The target is a DUF433 domain-containing protein.

Target sequence: MSTTLDSMLVRTPTVCGGRIRIDGTRITVHRIATLYKQGHTAEDIVQAYPHLALGQVYAALAYYHANREQIEIELAADAKLYDDLSAPGGSQ

Starting nanobody, numbered sequentially along its chain: QLQLVESGGGLVQAGGSMRLSCAASGTDFDYVMGWHRQAPGKQRELVAKILGDRIDYDDSVKGRFTISRDNTKNTVYLQMNSLKVEDTAVYYCAAILLGGGSRIYWGQGTQVTVSS

In silico complex, binder last:
């Protein structure tokens, strides 16, 4: 086995807004962290995303814990964007 | 560049059902998605929005409309049940890309007409 944790996560500027994600998927560390914070185990998360391996989920969680402050800032910004979508009719 | 394409609109009798779809074309993104509508002479108003497990509806459609998202695609749906004449409007899909700023992207809209 020569797989490293570094190889499981990737950033691509044009994918997921450049956010760190599980390689080969659209699933960001932010998404995994959100499920984790809701009380889901890594095993629960694999059940919800059956194409993910448990190692990939643990790699995302490790990244979240190692970069918690920055990820939490970005998650709070996401919540703000959700609120912004409620604004009355937009101008083009 | 993100493009949103609505489909599924048309004419339906009051009390009927209709399902709208919104496909996001381009690169894979994580996003906030929603549906707005604009009736003649009125301002565009939010109908429903979704981000992951978070879902909110306007009070006027609660219990009748359901927003959902296909986990494997950049597609969001609006199932509209128990339609009323006052639901007649152009329905617009809207999206905000997470990590890509706060710009709201809009579809061109699809007409829904509910006849009595």
């Amino acid at each position: 086995m020569s797989t490293t944790l570094d190889s499981m996560l990737v950033r691509t500027p044009t994918v997921c807004g450049g956010r760190i994600r599980i390689d080969g998927t659209r699933i960001t560390v932010h998404r995994i962290a959100t499920l984790y914070k809701q009380g889901h185990t890594a095993e629960d998360i694999v059940q919800a995303y059956p194409h993910l391996a448990l190692g990939q989920v643990y790699a995302a969680l490790a990244y979240y814990h190692a970069n918690r402050e920055q990820i939490e800032i970005e998650l709070a910004a996401d919540a703000k964007l959700y609120d912004d979508l409620s604004a009355p009719g937009g101008s083009q | 560049q993100l493009q949103l394409v609505e489909s599924g609109g048309g004419l339906v009798q009051a009390g009927g059902s209709m399902r709208l779809s919104c496909a996001a074309s381009g690169t894979d993104f994580d996003y906030v998605m929603g549906w707005h509508r604009q009736a003649p002479g009125k301002q565009r108003e939010l109908v429903a929005k979704i981000l992951g497990d978070r879902i909110d509806y306007d009070d006027s459609v609660k219990g009748r409309f359901t927003i959902s998202r296909d986990n494997t695609k950049n597609t969001v749906y609006l199932q509209m049940n128990s339609l009323k004449v006052e639901d007649t409007a152009v329905y617009y899909c809207a999206a905000i890309l997470l990590g890509g700023g706060s710009r709201i992207y809009w579809g061109q809209g699809t007409q829904v007409t509910v006849s009595s």

The structures and binding effects that follow, however plausible, are computed rather than measured.

## Design 1: Leu98Ile

With Leu98Ile present, the binder's hold on the target is predicted to loosen. Leu98, in CDR3, rests against the target's Asp78, whereas the isoleucine version finds no reliable pose. Branching closer to the backbone may fit this loop poorly. The starting nanobody remains the current lead.

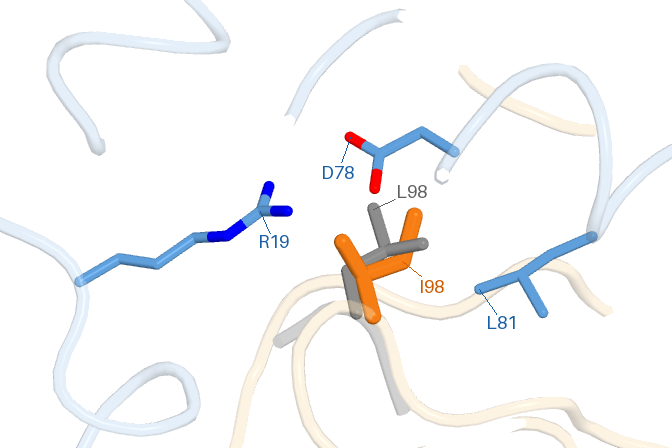
Leu98Ile beside target Arg19, Asp78 and Leu81, with the old side chain gray, the new one orange and the target's residues blue. These views use one predicted model apiece and draw its polar contacts as dashes; the description keeps to bonds found in a majority of the models.

## Design 2: Gly52Gln and Gly101Trp

The binder with Gly52Gln and Gly101Trp is predicted to be comparable to the current lead. In CDR2, Gly52 only grazes target Arg31, while glutamine lies against both Arg31 and Thr34. In CDR3, tryptophan hardly reaches target Leu81, much like the glycine. Binder Ser102 gains a hydrogen bond to target Asp84, but binder Asp28 loses its salt bridge to target Arg26. Gains and losses may cancel, and neither mutation is kept.

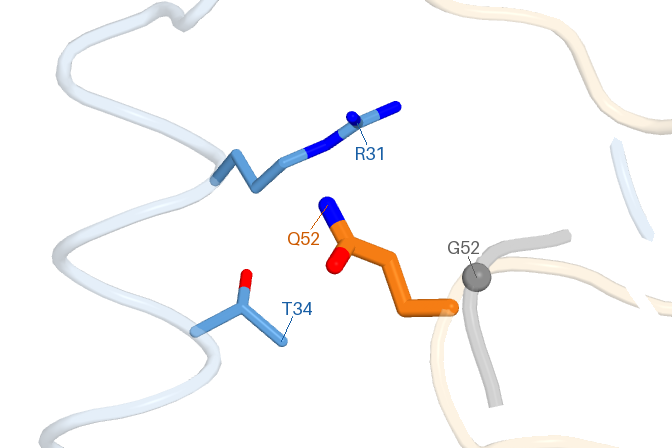
Gly52Gln beside target Arg31 and Thr34.

## Design 3: Asp30Gly and Lys49Leu

Asp30Gly and Lys49Leu, placed in the current lead, shift predicted binding sharply for the worse. Asp30, in CDR1, only skims the target. Lys49, in CDR2, lies against target Tyr82 and Leu85 and hydrogen-bonds to Ser86 and the Tyr82 backbone. Leucine's side chain cannot make those bonds, but with two mutations and no dependable pose, we cannot assign the blame.

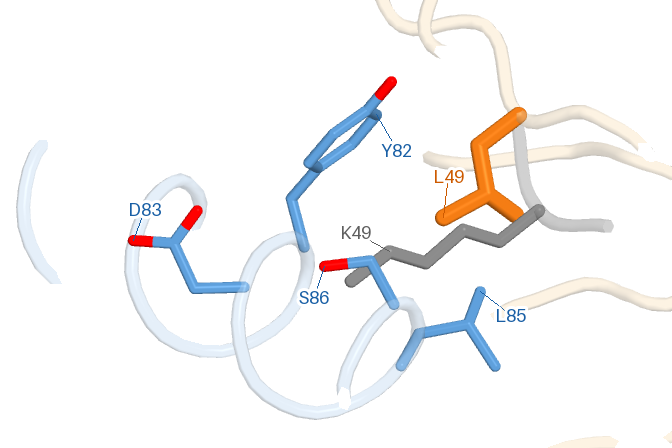
Lys49Leu beside target Tyr82, Asp83, Leu85 and Ser86.

## Design 4: Ser102Trp

Now, when it comes to Ser102Trp, predicted binding gets worse. This CDR3 serine only brushes target Leu81, and with tryptophan the complex cannot be placed with confidence. Perhaps the loop needs something small or polar here.

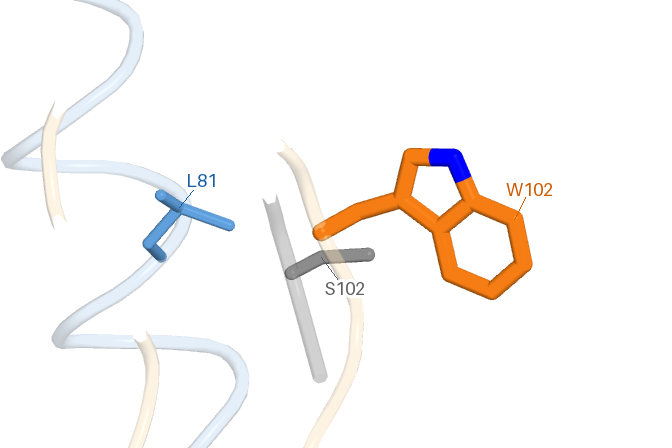
Ser102Trp beside target Leu81.

## Design 5: Gly101Gln

Under Gly101Gln, predicted binding is better. Glutamine, like glycine, makes little contact with target Leu81. The new hydrogen bonds appear elsewhere, from binder Asp53 to target His40 and from binder Ser102 to target Asp84. The benefit may therefore be indirect, through the shape of CDR3. This becomes the current lead.

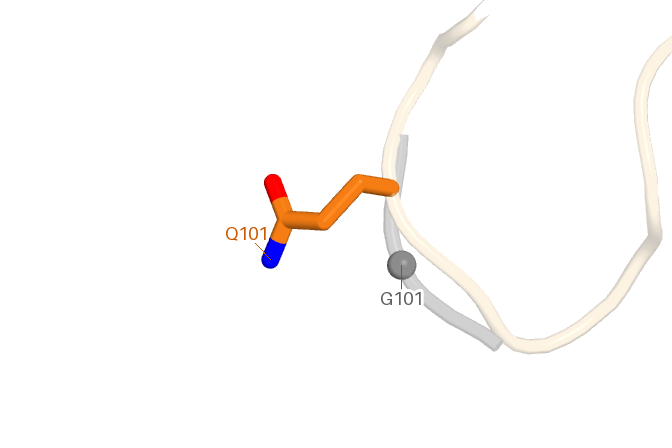
Gly101Gln, with no target residue near enough to be drawn.

## Design 6: Phe29Tyr and Leu97Pro

The sequence containing Phe29Tyr and Leu97Pro is predicted to bind more tightly. In CDR1, phenylalanine touches target Cys16 and Gly17, and tyrosine keeps only Gly17. In CDR3, position 97 stays at the fringe of target Leu81, while binder Ile96 and Ser102 let go of target Asp84.

These contacts don't explain the gain. Proline may stiffen the loop usefully, but we cannot separate the two mutations. Both join Gln101 in the current lead.

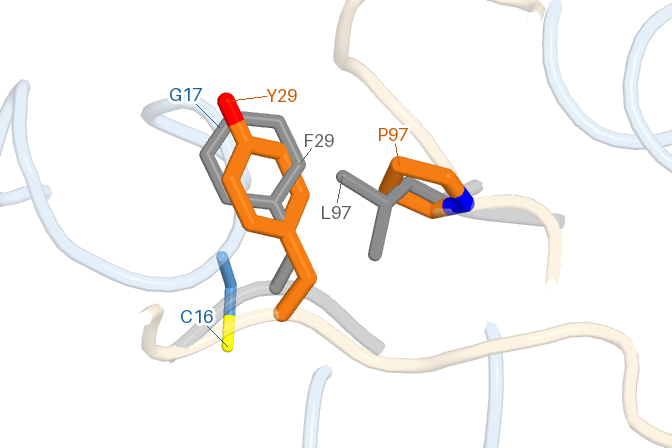
Phe29Tyr and Leu97Pro, with target Cys16 and Gly17.

## Design 7: Gly34Glu

Once Gly34Glu is present, we expect the binder's hold to loosen. Either residue, at the end of CDR1, scarcely reaches target Leu85. Yet the pose shifts, and binder Asp28 loses its contact with target Val15, its backbone bond to Cys16 and its salt bridge to Arg26. A larger, charged group may be hard to accommodate near that hydrophobic leucine.

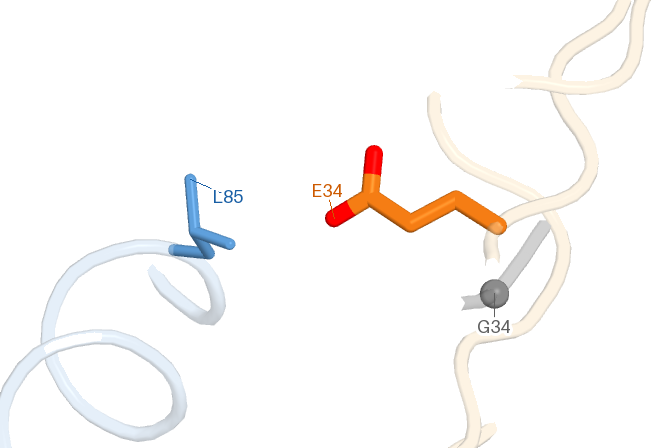
Gly34Glu beside target Leu85.

## Design 8: Asp28Glu

The binder with Asp28Glu is a predicted match for the current lead. The longer CDR1 side chain gives up target Val15 and the Arg26 salt bridge, but its backbone bonds to both Cys16 and Gly17. Binder Asp53 also gains a backbone hydrogen bond to target Gln38. The salt bridge seems replaceable, though the lead keeps aspartate.

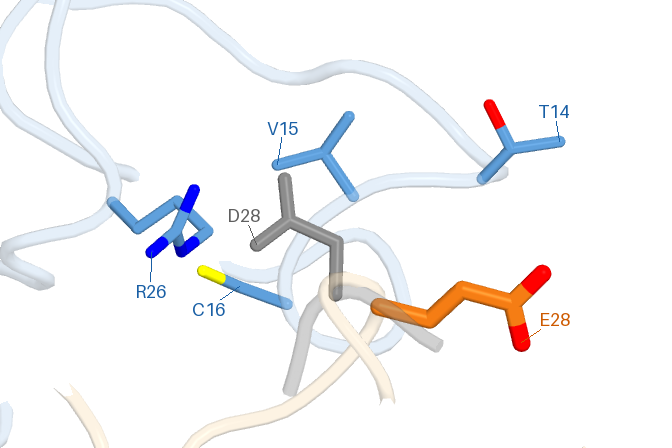
Asp28Glu beside target Thr14, Val15, Cys16 and Arg26.

## Design 9: Tyr29His and Val32Pro

Putting Tyr29His and Val32Pro into the current lead leaves predicted binding about where it was. Both sit in CDR1. Histidine loses tyrosine's contact with target Gly17, and proline keeps target Tyr82 and Leu81 but misses Leu85. A new hydrogen bond from binder Thr27 to target Arg26 may help compensate. Neither mutation is carried forward.

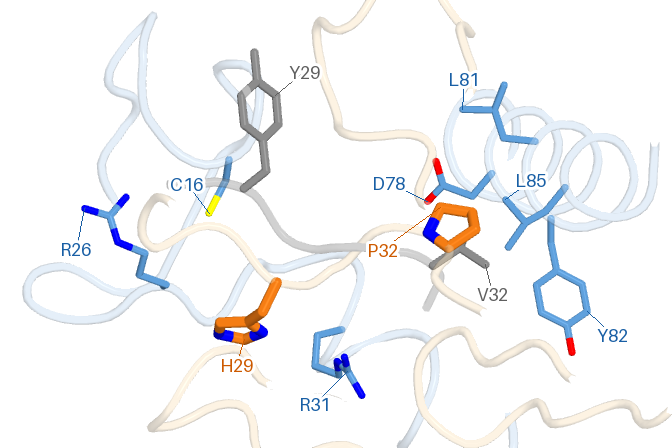
Tyr29His and Val32Pro among target residues including Cys16, Arg26, Leu81, Tyr82 and Leu85.

## Design 10: Gly99Tyr

Turning to Gly99Tyr, modelled binding gets worse. This CDR3 glycine lightly touches target Gly17 and Arg19, and tyrosine presses against both, plus Cys16. Meanwhile, binder Asp28 loses its backbone bond to target Cys16 and its packing against Val15 and Arg26. The ring may be competing with CDR1 for the same target loop.

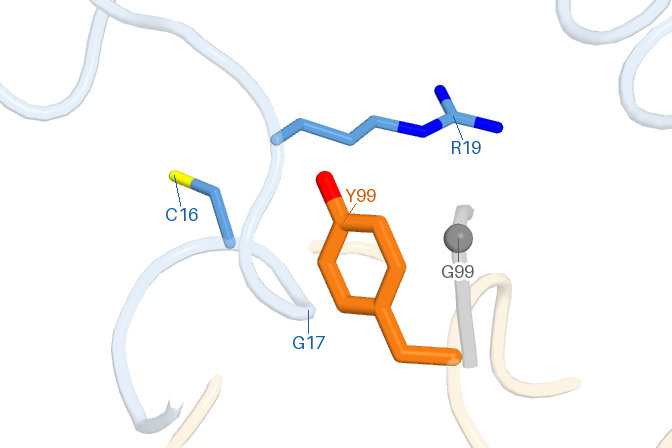
Gly99Tyr beside target Cys16, Gly17 and Arg19.

## Design 11: Lys49Met

Under Lys49Met, computed binding is far worse. Methionine preserves the packing against target Tyr82 and Leu85, but has no amino group to donate hydrogen bonds to Ser86 and the Tyr82 backbone. Contacts with target His40 and Tyr49 also disappear elsewhere. Here we see position 49 changed alone, and the result suggests that lysine's charged tip matters, in keeping with the earlier leucine design.

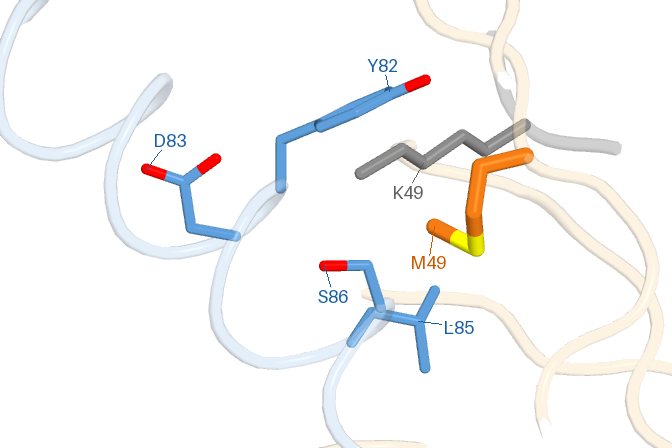
Lys49Met beside target Tyr82, Asp83, Leu85 and Ser86.

## Design 12: Ile55Thr

The sequence containing Ile55Thr is expected to bind about as tightly as the current lead. Both CDR2 side chains only graze target Tyr82, and no other contacts change. This peripheral position seems to tolerate a smaller, polar residue, but the lead retains isoleucine.

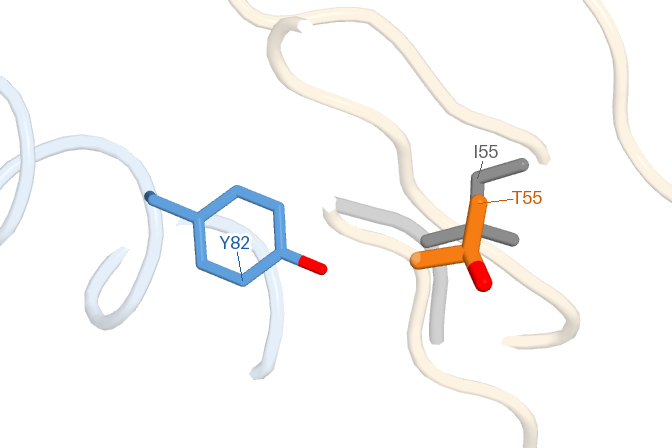
Ile55Thr beside target Tyr82.

## Design 13: Leu51Phe

With Leu51Phe in place, the binder's modelled grip loosens. In CDR2, both residues sit against target Asp78 and Tyr82, so the ring finds no new partner. Binder Tyr29 gains contact with target Arg26, but binder Asp28 loses packing and its backbone bond to target Cys16. The extra bulk may nudge CDR1 out of position.

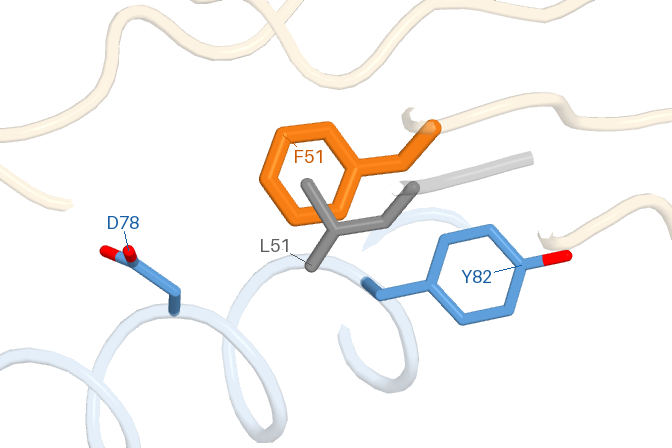
Leu51Phe beside target Asp78 and Tyr82.

## Design 14: Gly99Asp

The binder with Gly99Asp is predicted to be far weaker than the current lead. Aspartate forms no salt bridge with target Arg19, and loses even glycine's faint contact there. The bridge from binder Asp30 to target Arg31 goes too. Since tyrosine also fares poorly, this CDR3 position may need glycine's small size or backbone freedom.

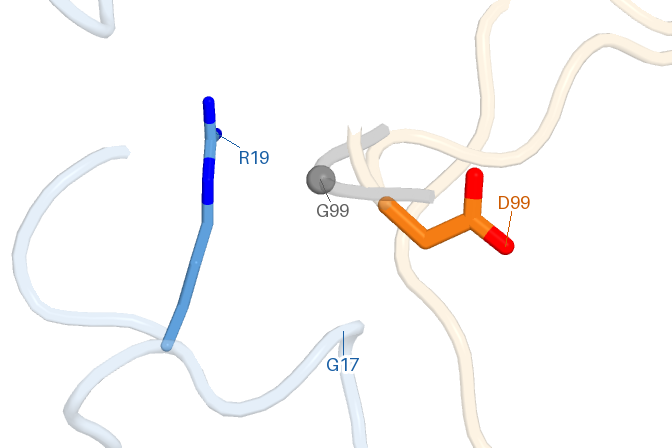
Gly99Asp beside target Gly17 and Arg19.

## Design 15: Ile50Leu and Arg54Gln

Ile50Leu and Arg54Gln, introduced into the current lead's CDR2, shift predicted binding unfavorably. Ile50 only skims target Tyr82, while Arg54 lies against that ring and forms a salt bridge with target Asp83. Neither replacement keeps steady contact, and binder Asp30 loses its bridge to target Arg31. Removing the arginine is a plausible cause, though it is not tested alone.

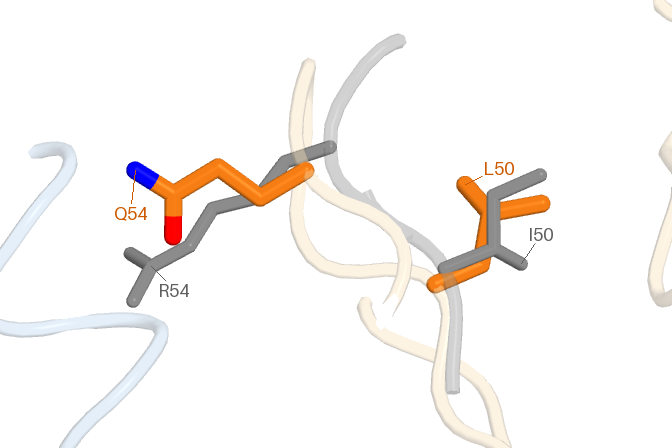
Ile50Leu and Arg54Gln, with the old binder overlaid on the new pose and no target residue near enough to be drawn.

## Design 16: Ser102Phe

As for Ser102Phe, predicted binding gets worse. Phenylalanine settles against target Leu81, which serine hardly reaches, so the contacts don't explain the loss. Both aromatic residues tried here do poorly, suggesting that bulk costs CDR3 more than the packing repays.

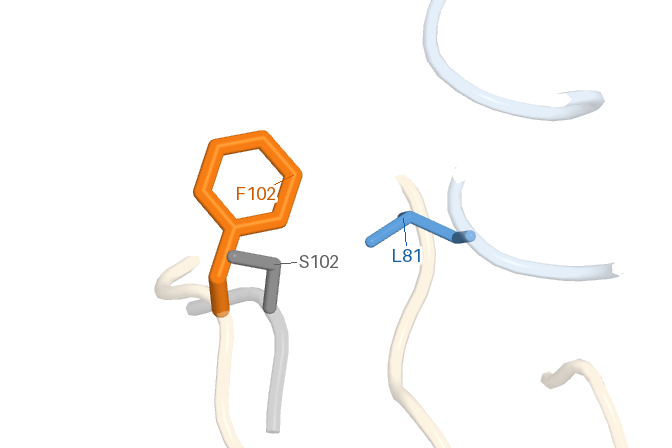
Ser102Phe beside target Leu81.

## Design 17: Val32Ile

Under Val32Ile, computed binding is essentially unaffected. In CDR1, isoleucine keeps target Leu81 and Tyr82 but loses Leu85. Binder Lys49 also loses its hydrogen bond to target Ser86, so that one bond may not account for lysine's importance. Valine stays in the lead.

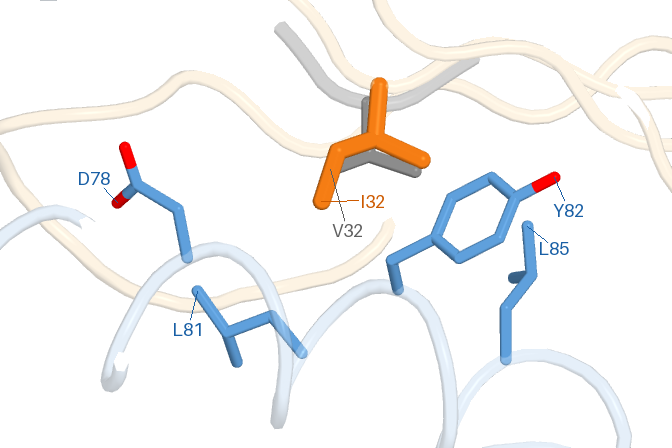
Val32Ile beside target Asp78, Leu81, Tyr82 and Leu85.

## Design 18: Gly52Phe

The sequence containing Gly52Phe is predicted to bind far more tightly. In the current lead, this CDR2 glycine has no steady partner. Phenylalanine spreads across His30, Arg31 and Thr34 on a target helix. Binder Asp28 and Tyr29 gain hydrogen bonds to target Cys16 and Arg26, respectively, although binder Asp53 loses its bond to target His40.

A broad, rigid ring probably covers this surface well. Glutamine reaches two of those helix residues in design 2 without a net gain, though in a different background and alongside another mutation. Phe52 is kept.

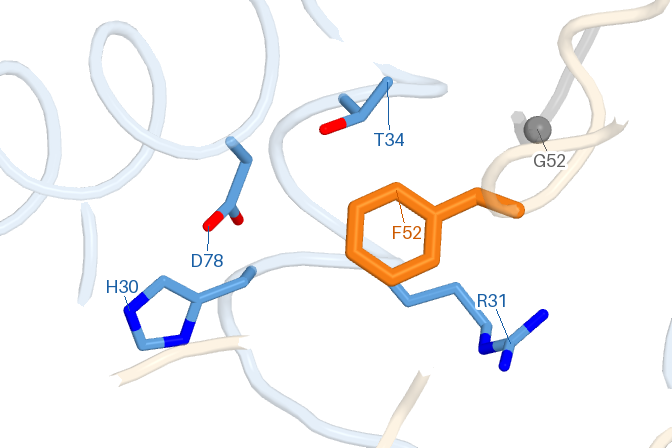
Gly52Phe beside target His30, Arg31, Thr34 and Asp78.

## What this target wants

The best design overall carries Phe29Tyr, Gly52Phe, Leu97Pro and Gly101Gln. Its interface is confidently modelled, and its predicted binding is far better than the starting nanobody's.

Final sequence: QLQLVESGGGLVQAGGSMRLSCAASGTDYDYVMGWHRQAPGKQRELVAKILFDRIDYDDSVKGRFTISRDNTKNTVYLQMNSLKVEDTAVYYCAAIPLGGQSRIYWGQGTQVTVSS

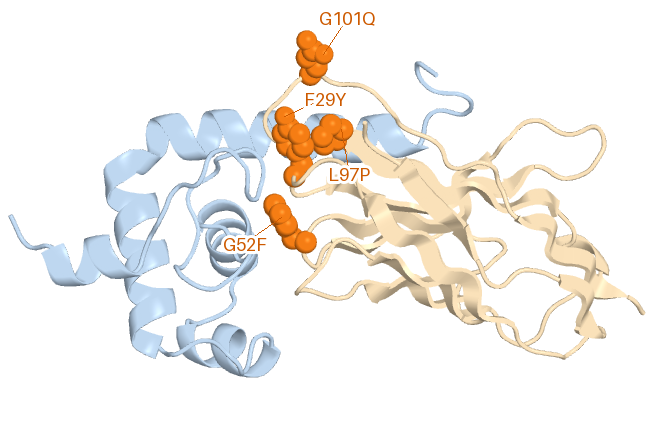
The final complex, with the target pale blue, the binder pale orange and the side chains that differ from the start as orange spheres.

So, what do the predictions favor? Along the target helix bearing Leu81, Tyr82 and Leu85, they favor moderately sized hydrophobic side chains, such as binder Val32, Leu51 and Ile96. Hydrogen bonds from binder His36, Lys49 and Asp56 accompany that packing, with Arg54 lying against target Tyr82. On the helix bearing target Arg31, they favor an aromatic ring at binder position 52, while binder Asp30 supplies a salt bridge. At the target's Cys16 loop, binder position 28 provides backbone hydrogen bonds and accepts either acidic residue.

In the binder's CDR3, the predictions favor Leu98, Gly99, Gln101 and Ser102, with Pro97 supported only together with Tyr29 in CDR1. They argue against hydrophobic replacements for Lys49, glutamate at 34, aspartate at 99, and aromatic rings at 51, 99 or 102. Added bulk looks most useful where it covers unused target surface while leaving CDR1's backbone bonds in place.